Scientist: The target is a DUF370 domain-containing protein from Clostridiaceae: MFLHLGENVAIPIKDIIGIFDIDSSMYGSDTAQFLRLAEEDGFVERITKEKPKSFVIAEVNKKSKIYLSQISSATLTKRSGIDYDL

The starting minibinder is: DEDAEVEVYVDEDGGLVIPIKIRNKILFVRIGPLGKFKKSKVKSLEIELEGNEATVTVEYKNGEEKTRRFIVKSPLLKLLIKFLQRILAKLQ

This is the structural model for those sequences.
Amino acid sequence: MFLHLGENVAIPIKDIIGIFDIDSSMYGSDTAQFLRLAEEDGFVERITKEKPKSFVIAEVNKKSKIYLSQISSATLTKRSGIDYDL
Amino acid sequence: DEDAEVEVYVDEDGGLVIPIKIRNKILFVRIGPLGKFKKSKVKSLEIELEGNEATVTVEYKNGEEKTRRFIVKSPLLKLLIKFLQRILAKLQ
């Protein structure tokens, strides 16, 4: 099973570590700091020129990446089939 | 906007899954391997990182407590763990 992140980019769902919202006001400064540090170290892959709404962290063959997607975190989570019975 | 809940379970591959629900948005994080146990209600979750060793302590509402240790070599995962510590502190 693959999750499509836009612009013909897809990653195996089993390799997904997390799906995160970028525009969360509660965690905005923490999120920005995390993404800035991760980008400085070369972990960030931009999928689109549009403003991203979410980021996806994955580890494929011991290689860690963060994908910035224009698709919302809510939509990506729904498409992934990850369902939490909380 | 502070009605967030945190629950934790272990998936089939032994990874720790932390679904953080804030209104209509869901974050989840998989950190593994931690072994397998049945899904249960969690009272608190703490994550500490010292060098390359992460320690996750889960306290359940029934009074049980489990501690798991695992090696984290990836710089991205270390950065993620520090980010998660800050998020969890705000939620608990």

Colleague: All structures and changes in binding here are computed predictions, unconfirmed by measurement.

Scientist: What do binder mutations D1S and I26Y do? D1 has no stable contact, and I26, on strand 3, grazes target I19 and T77.

Colleague: Their predicted effect is positive, and both are kept. Y26 also brushes target F20, D21 and S73, while binder F28 gains a backbone hydrogen bond with target I19. Better strand pairing may be responsible.

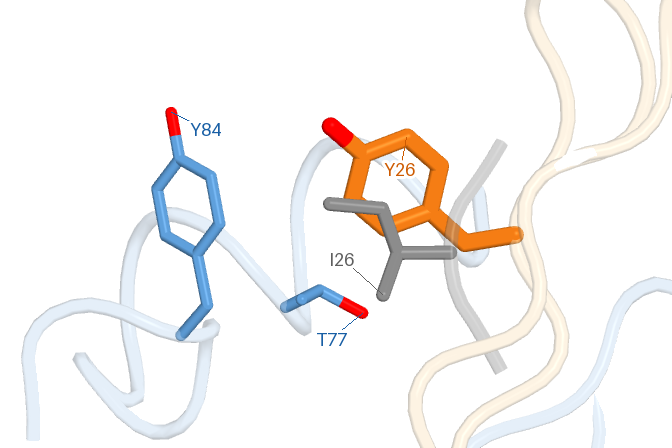
I26Y near target T77 and Y84, with the old side chain gray, the new orange and target residues blue. Dashes in these pictures mark polar contacts in a single prediction; a bond that most other predictions lack is treated as absent in the text.

Scientist: And E59T with K82R, where neither original residue steadily touches the target?

Colleague: The predicted effect is neutral, so neither is kept. The replacements make no lasting contact either.

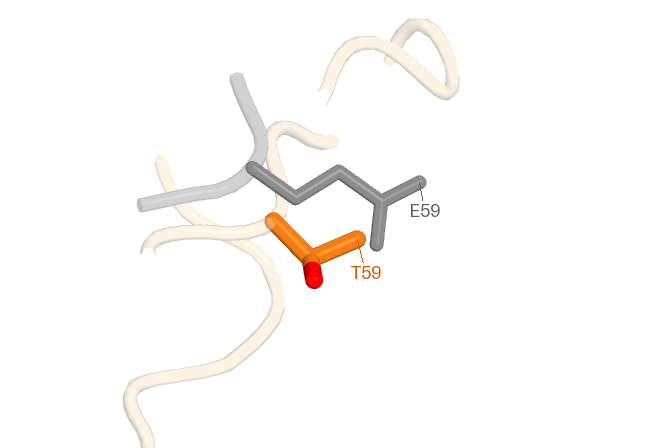
E59T, with no target residue close enough to draw.

Scientist: What about F28H, L79I and L80A? F28 touches target G18, I19 and I82. On the binder's helix, L79 meets target F34, L37 and A38, and L80 meets target F20, F34 and I57.

Colleague: The predicted effect is strongly negative, with no reliable binding arrangement. Weakening hydrophobic packing on both strand and helix is a plausible cause.

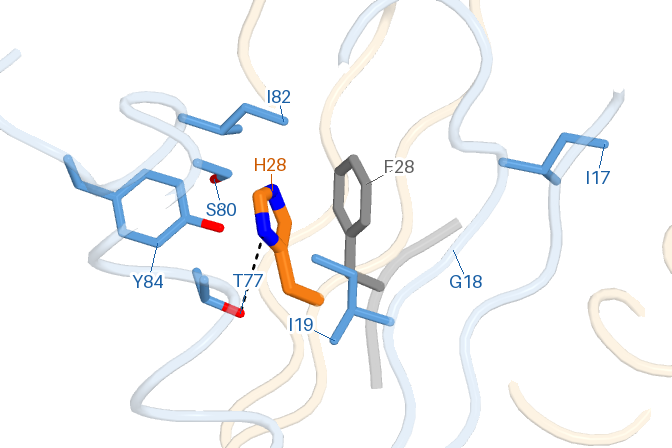
F28H near target G18, I19 and I82.

Scientist: How about V17Y, K25N and F83H? V17 lacks steady contacts, K25 forms a salt bridge with target D21, and F83 lies against target F20, D30, T31 and F34.

Colleague: This mutant has a negative predicted effect. Y17 reaches target I82, but N25 loses the salt bridge and the more polar H83 loses target F20, which probably outweighs that gain.

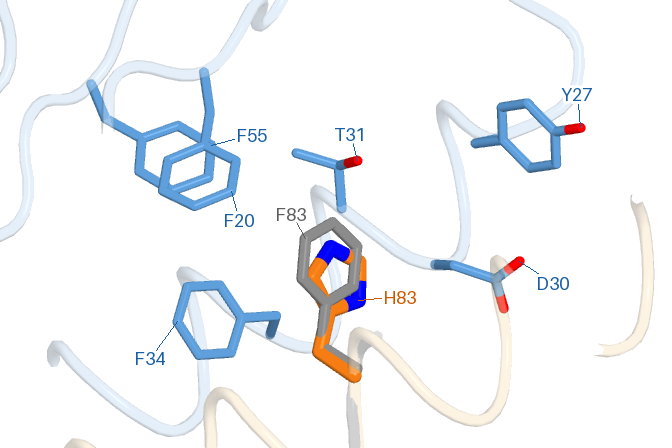
F83H near target F20, D30, T31 and F34.

Scientist: Suppose K25N and F83H come with L76W instead? L76 nestles among target F34, F43, I57 and S64 through I66.

Colleague: Then the predicted effect is strongly negative, and the binder cannot be placed confidently. Tryptophan may be too bulky there, compounding the other changes.

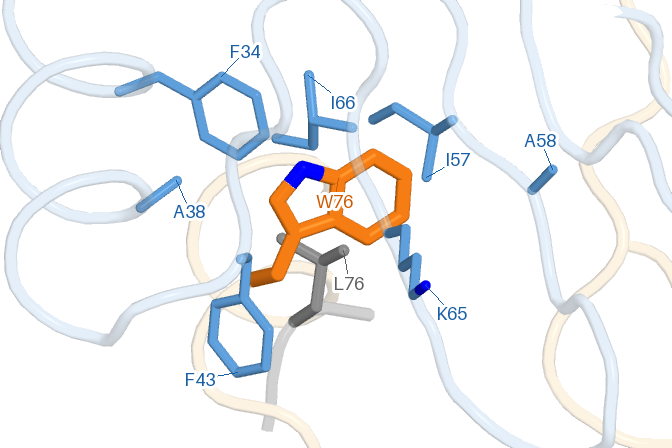
L76W laid onto the earlier pose, near target F34, F43 and I66.

Scientist: What of P19V, L27I and F83Y? P19 has no regular partner, while L27, like F83, touches target F20.

Colleague: Together they have a positive predicted effect and become part of the best design so far. I27 adds target Y27, and Y83 adds target F55 and a hydrogen bond to T31. Tyrosine seems to suit this aromatic pocket with a polar rim, though its contribution isn't isolated.

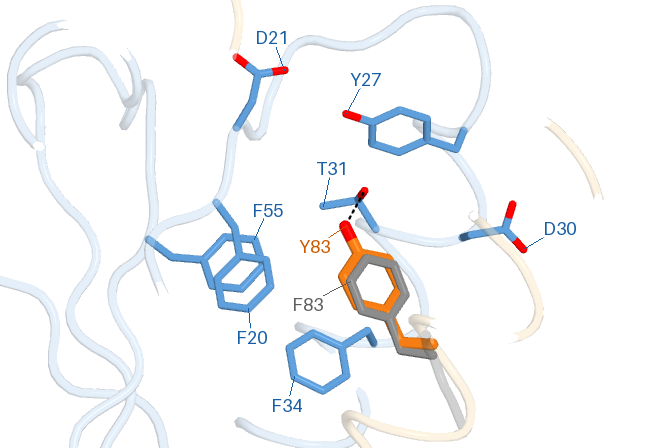
F83Y near target F20, T31, F34 and F55.

Scientist: And Y9S with Y83M? Y9 rests against target Y84, and Y83 occupies that pocket.

Colleague: The predicted effect is positive, so both carry forward. S9 leaves target Y84, while M83 retains the pocket contacts without the hydrogen bond, suggesting that flexible hydrophobic packing can serve. Binder K90 gains a hydrogen bond to target S29, but the contacts don't clearly explain the improvement.

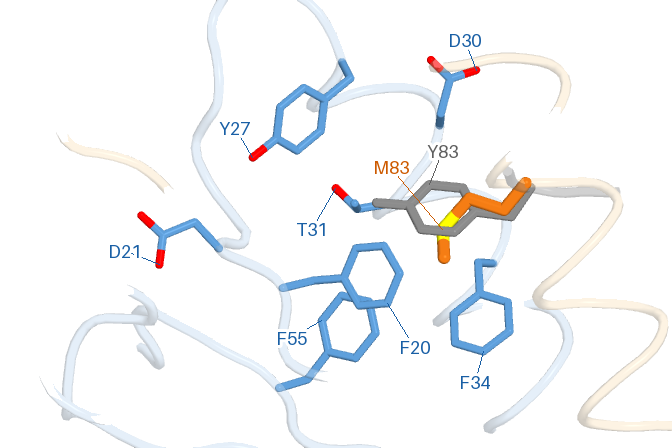
Y83M near target F20, T31, F34 and F55.

Scientist: What happens with S9Y, L79R and R86S? S9 is unengaged, L79 touches target F34 and L37, and R86 pairs with the charge of target D30.

Colleague: Their predicted effect is negative. Y9 regains target Y84 and R79 forms a salt bridge with target D41, but S86 offers target D30 only a hydrogen bond. The gains may not repay losing a leucine and the original charge pair.

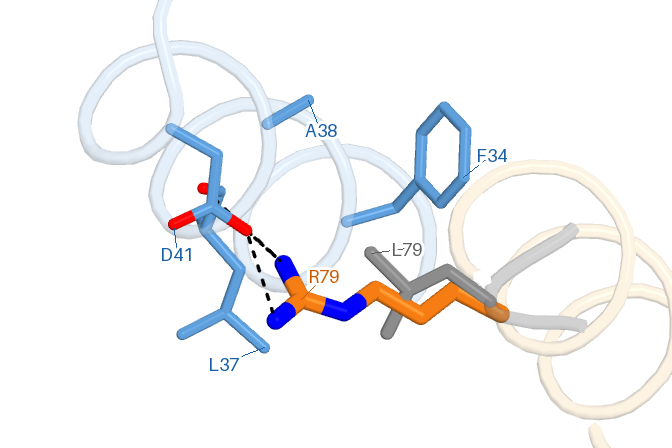
L79R near target F34, L37, A38 and D41.

Scientist: Consider F28M, R30L and R86Q. F28 contacts target I16, I19 and I82, R30 hydrogen-bonds to the target backbone at K14, I16 and I17, and R86 has its salt bridge.

Colleague: Here the predicted effect is strongly negative. M28 keeps only its backbone bond, L30 disengages, and Q86 merely skims target D30 and Q33. Several anchors apparently weaken at once.

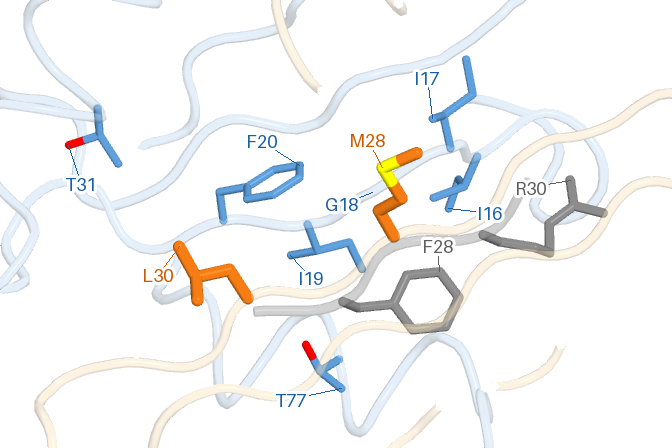
F28M and R30L near target I16, I17 and I19.

Scientist: What about E7S, L77I and M83Y? E7 sits near the like-charged target D83, L77 touches target I17, and M83 fills the aromatic pocket.

Colleague: A positive predicted effect makes this the best design so far. S7 contacts target L86, I77 keeps its partner, and Y83 again bonds to target T31. Binder S9 and V19 also engage the target's tail, perhaps because charge repulsion is relieved.

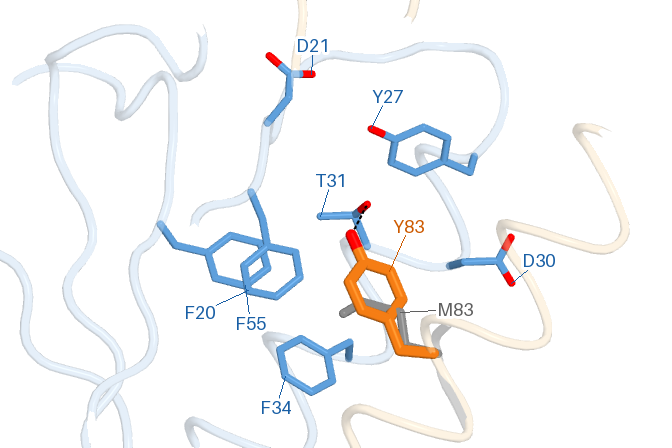
M83Y near target F20, T31, F34 and F55.

Scientist: And E2P, F28L and S74D? Of these, only F28 has steady contacts, with target I16, G18, I19 and I82.

Colleague: Predicted binding is essentially unchanged, so none is kept. L28 holds the backbone bond and leans on target I82 and Y84, while D74 hydrogen-bonds to target S64. Gains and losses may cancel.

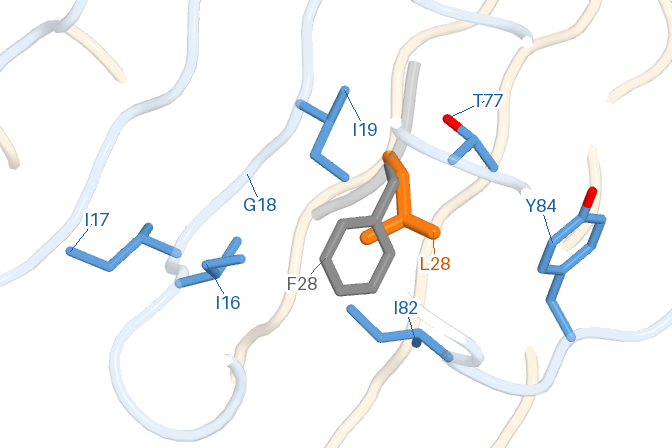
F28L near target I19, I82 and Y84.

Scientist: How do Y26S, L80E and Y83E fare? Y26 lies along target S73, A74, T77 and Y84, L80 touches target F20 and I57, and Y83 is in its pocket.

Colleague: The predicted effect is strongly negative, and no dependable complex emerges. Burying two carboxylates among hydrophobic residues is probably costly, as is removing the ring at 26.

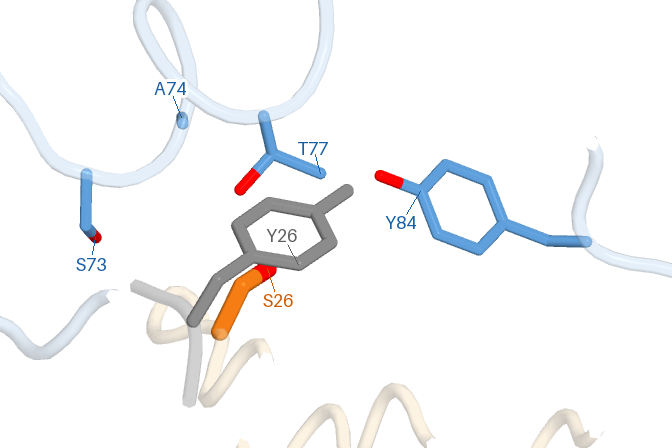
Y26S near target S73, A74, T77 and Y84.

Scientist: What if F28L comes with I27M and K41E? I27 touches target F20 and Y27, and K41 touches target L86.

Colleague: That combination's predicted effect is negative. M27 keeps both partners and L28 behaves as before, but E41 loses contact, and binder K39 loses its salt bridge to target D83. Extra negative charge may suit the acidic tail poorly.

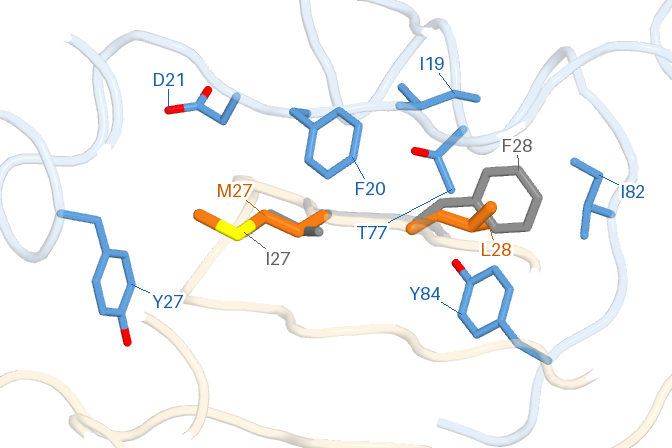
F28L and I27M near target I19, F20, Y27 and I82.

Scientist: Take K39M, L80F and Y83I. K39 has that salt bridge and touches target Y84 and D85, while L80 and Y83 both meet target F20.

Colleague: This mutant's predicted effect is strongly negative. F80 adds target I17 and F34, but M39 loses the salt bridge and I83 retains only target D30 and F34. Short, branched isoleucine probably underfills the pocket.

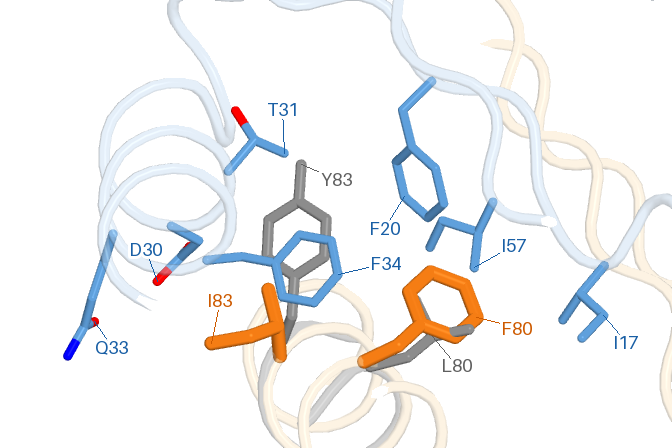
Y83I and L80F near target F20, D30, F34 and I57.

Scientist: And S7A, L76Y and I87E? The original residues touch target L86, the patch around target F34 and F43, and target Y27, respectively.

Colleague: They have a strongly negative predicted effect, leaving the binder's placement uncertain. As with tryptophan, a large ring may crowd position 76, though neither mutation occurs alone.

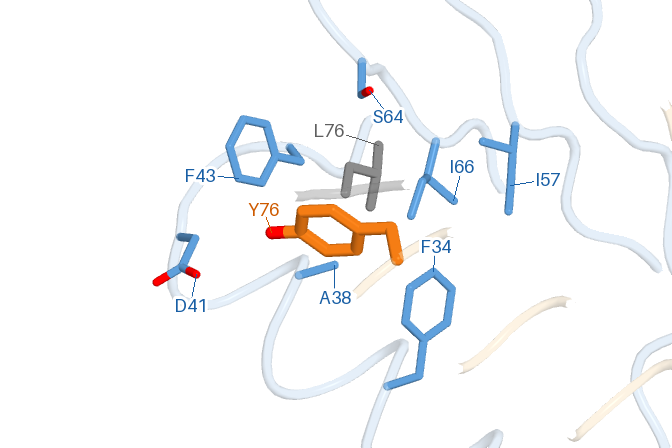
L76Y near target F34, F43, S64 and I66.

Scientist: What about V6L, Y83F and L84I? V6 grazes target L86, L84 grazes target F20, and Y83 bonds to target T31.

Colleague: The predicted effect is strongly negative. F83 keeps the packing without the hydrogen bond, L6 and I84 lack steady contacts, and binder Y26 loses its backbone bond with target D21. The hydroxyl may matter, but methionine manages without one, so loosened strand pairing could contribute.

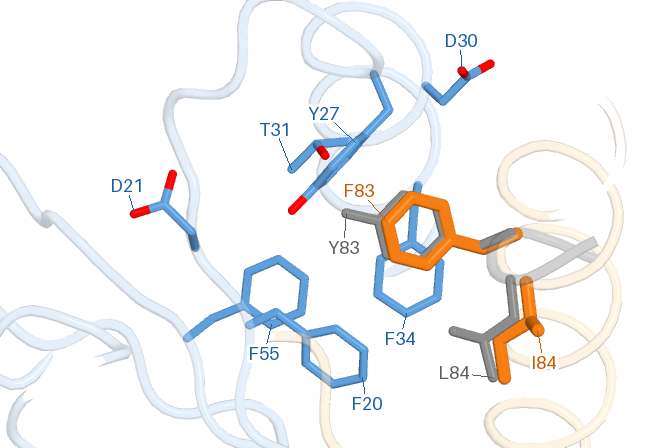
Y83F and L84I near target F20, T31 and F55.

Scientist: How about I27R, F28L and L91M? I27 meets target F20 and Y27, F28 covers target I16, G18, I19 and I82, and L91 touches target M26.

Colleague: Their predicted effect is strongly negative. The binder shifts, with R27 disengaged, L28 against target Y84, and M91 just brushing target Y27. Since F28L also appears in a neutral mutant, charge at hydrophobic position 27 is a likelier cause.

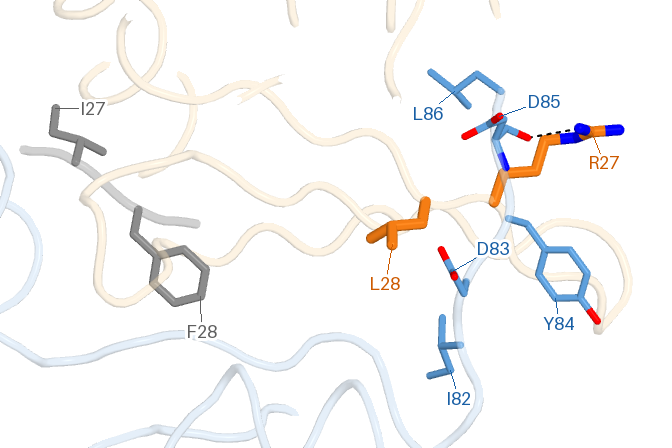
F28L and I27R near target I82 through L86, with the old binder laid onto the new pose.

Scientist: Which design is best overall?

Colleague: The one carrying D1S, E7S, Y9S, P19V, I26Y, L27I, L77I and F83Y. Its modelled interface is confident, and the predicted effect relative to the start is strongly positive: SEDAEVSVSVDEDGGLVIVIKIRNKYIFVRIGPLGKFKKSKVKSLEIELEGNEATVTVEYKNGEEKTRRFIVKSPLIKLLIKYLQRILAKLQ

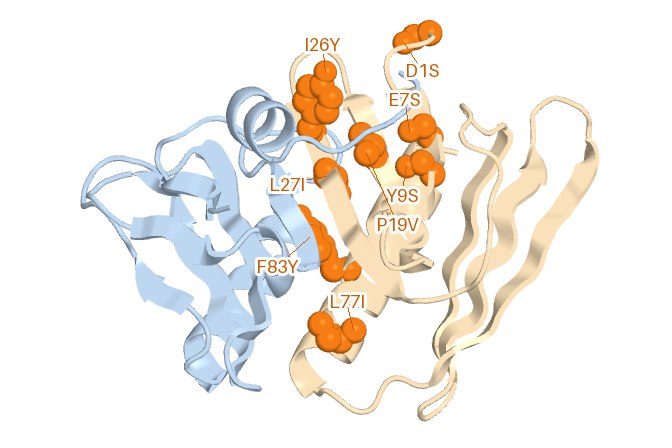
The final complex, with the target pale blue, the binder pale orange and side chains that differ from the start as orange spheres.

Scientist: So what does this target want from a binder?

Colleague: The predictions favor a strand that pairs with the target backbone at I17, I19 and D21. It carries tyrosine at 26, hydrophobic residues at 27 through 29 and arginine at 30.

On the binder's helix, they favor leucines at 76, 79 and 80 against the hydrophobic face around target F20 and F34, tyrosine or methionine at 83, and arginine at 86 opposite target D30. Serines at 7 and 9 and lysines at 39 and 41 appear to suit the target's acidic tail.

Because the mutations come in groups, these preferences are inferences. The predictions argue against large rings at 76, charges at 27, 80 or 83, and acidic residues facing that tail.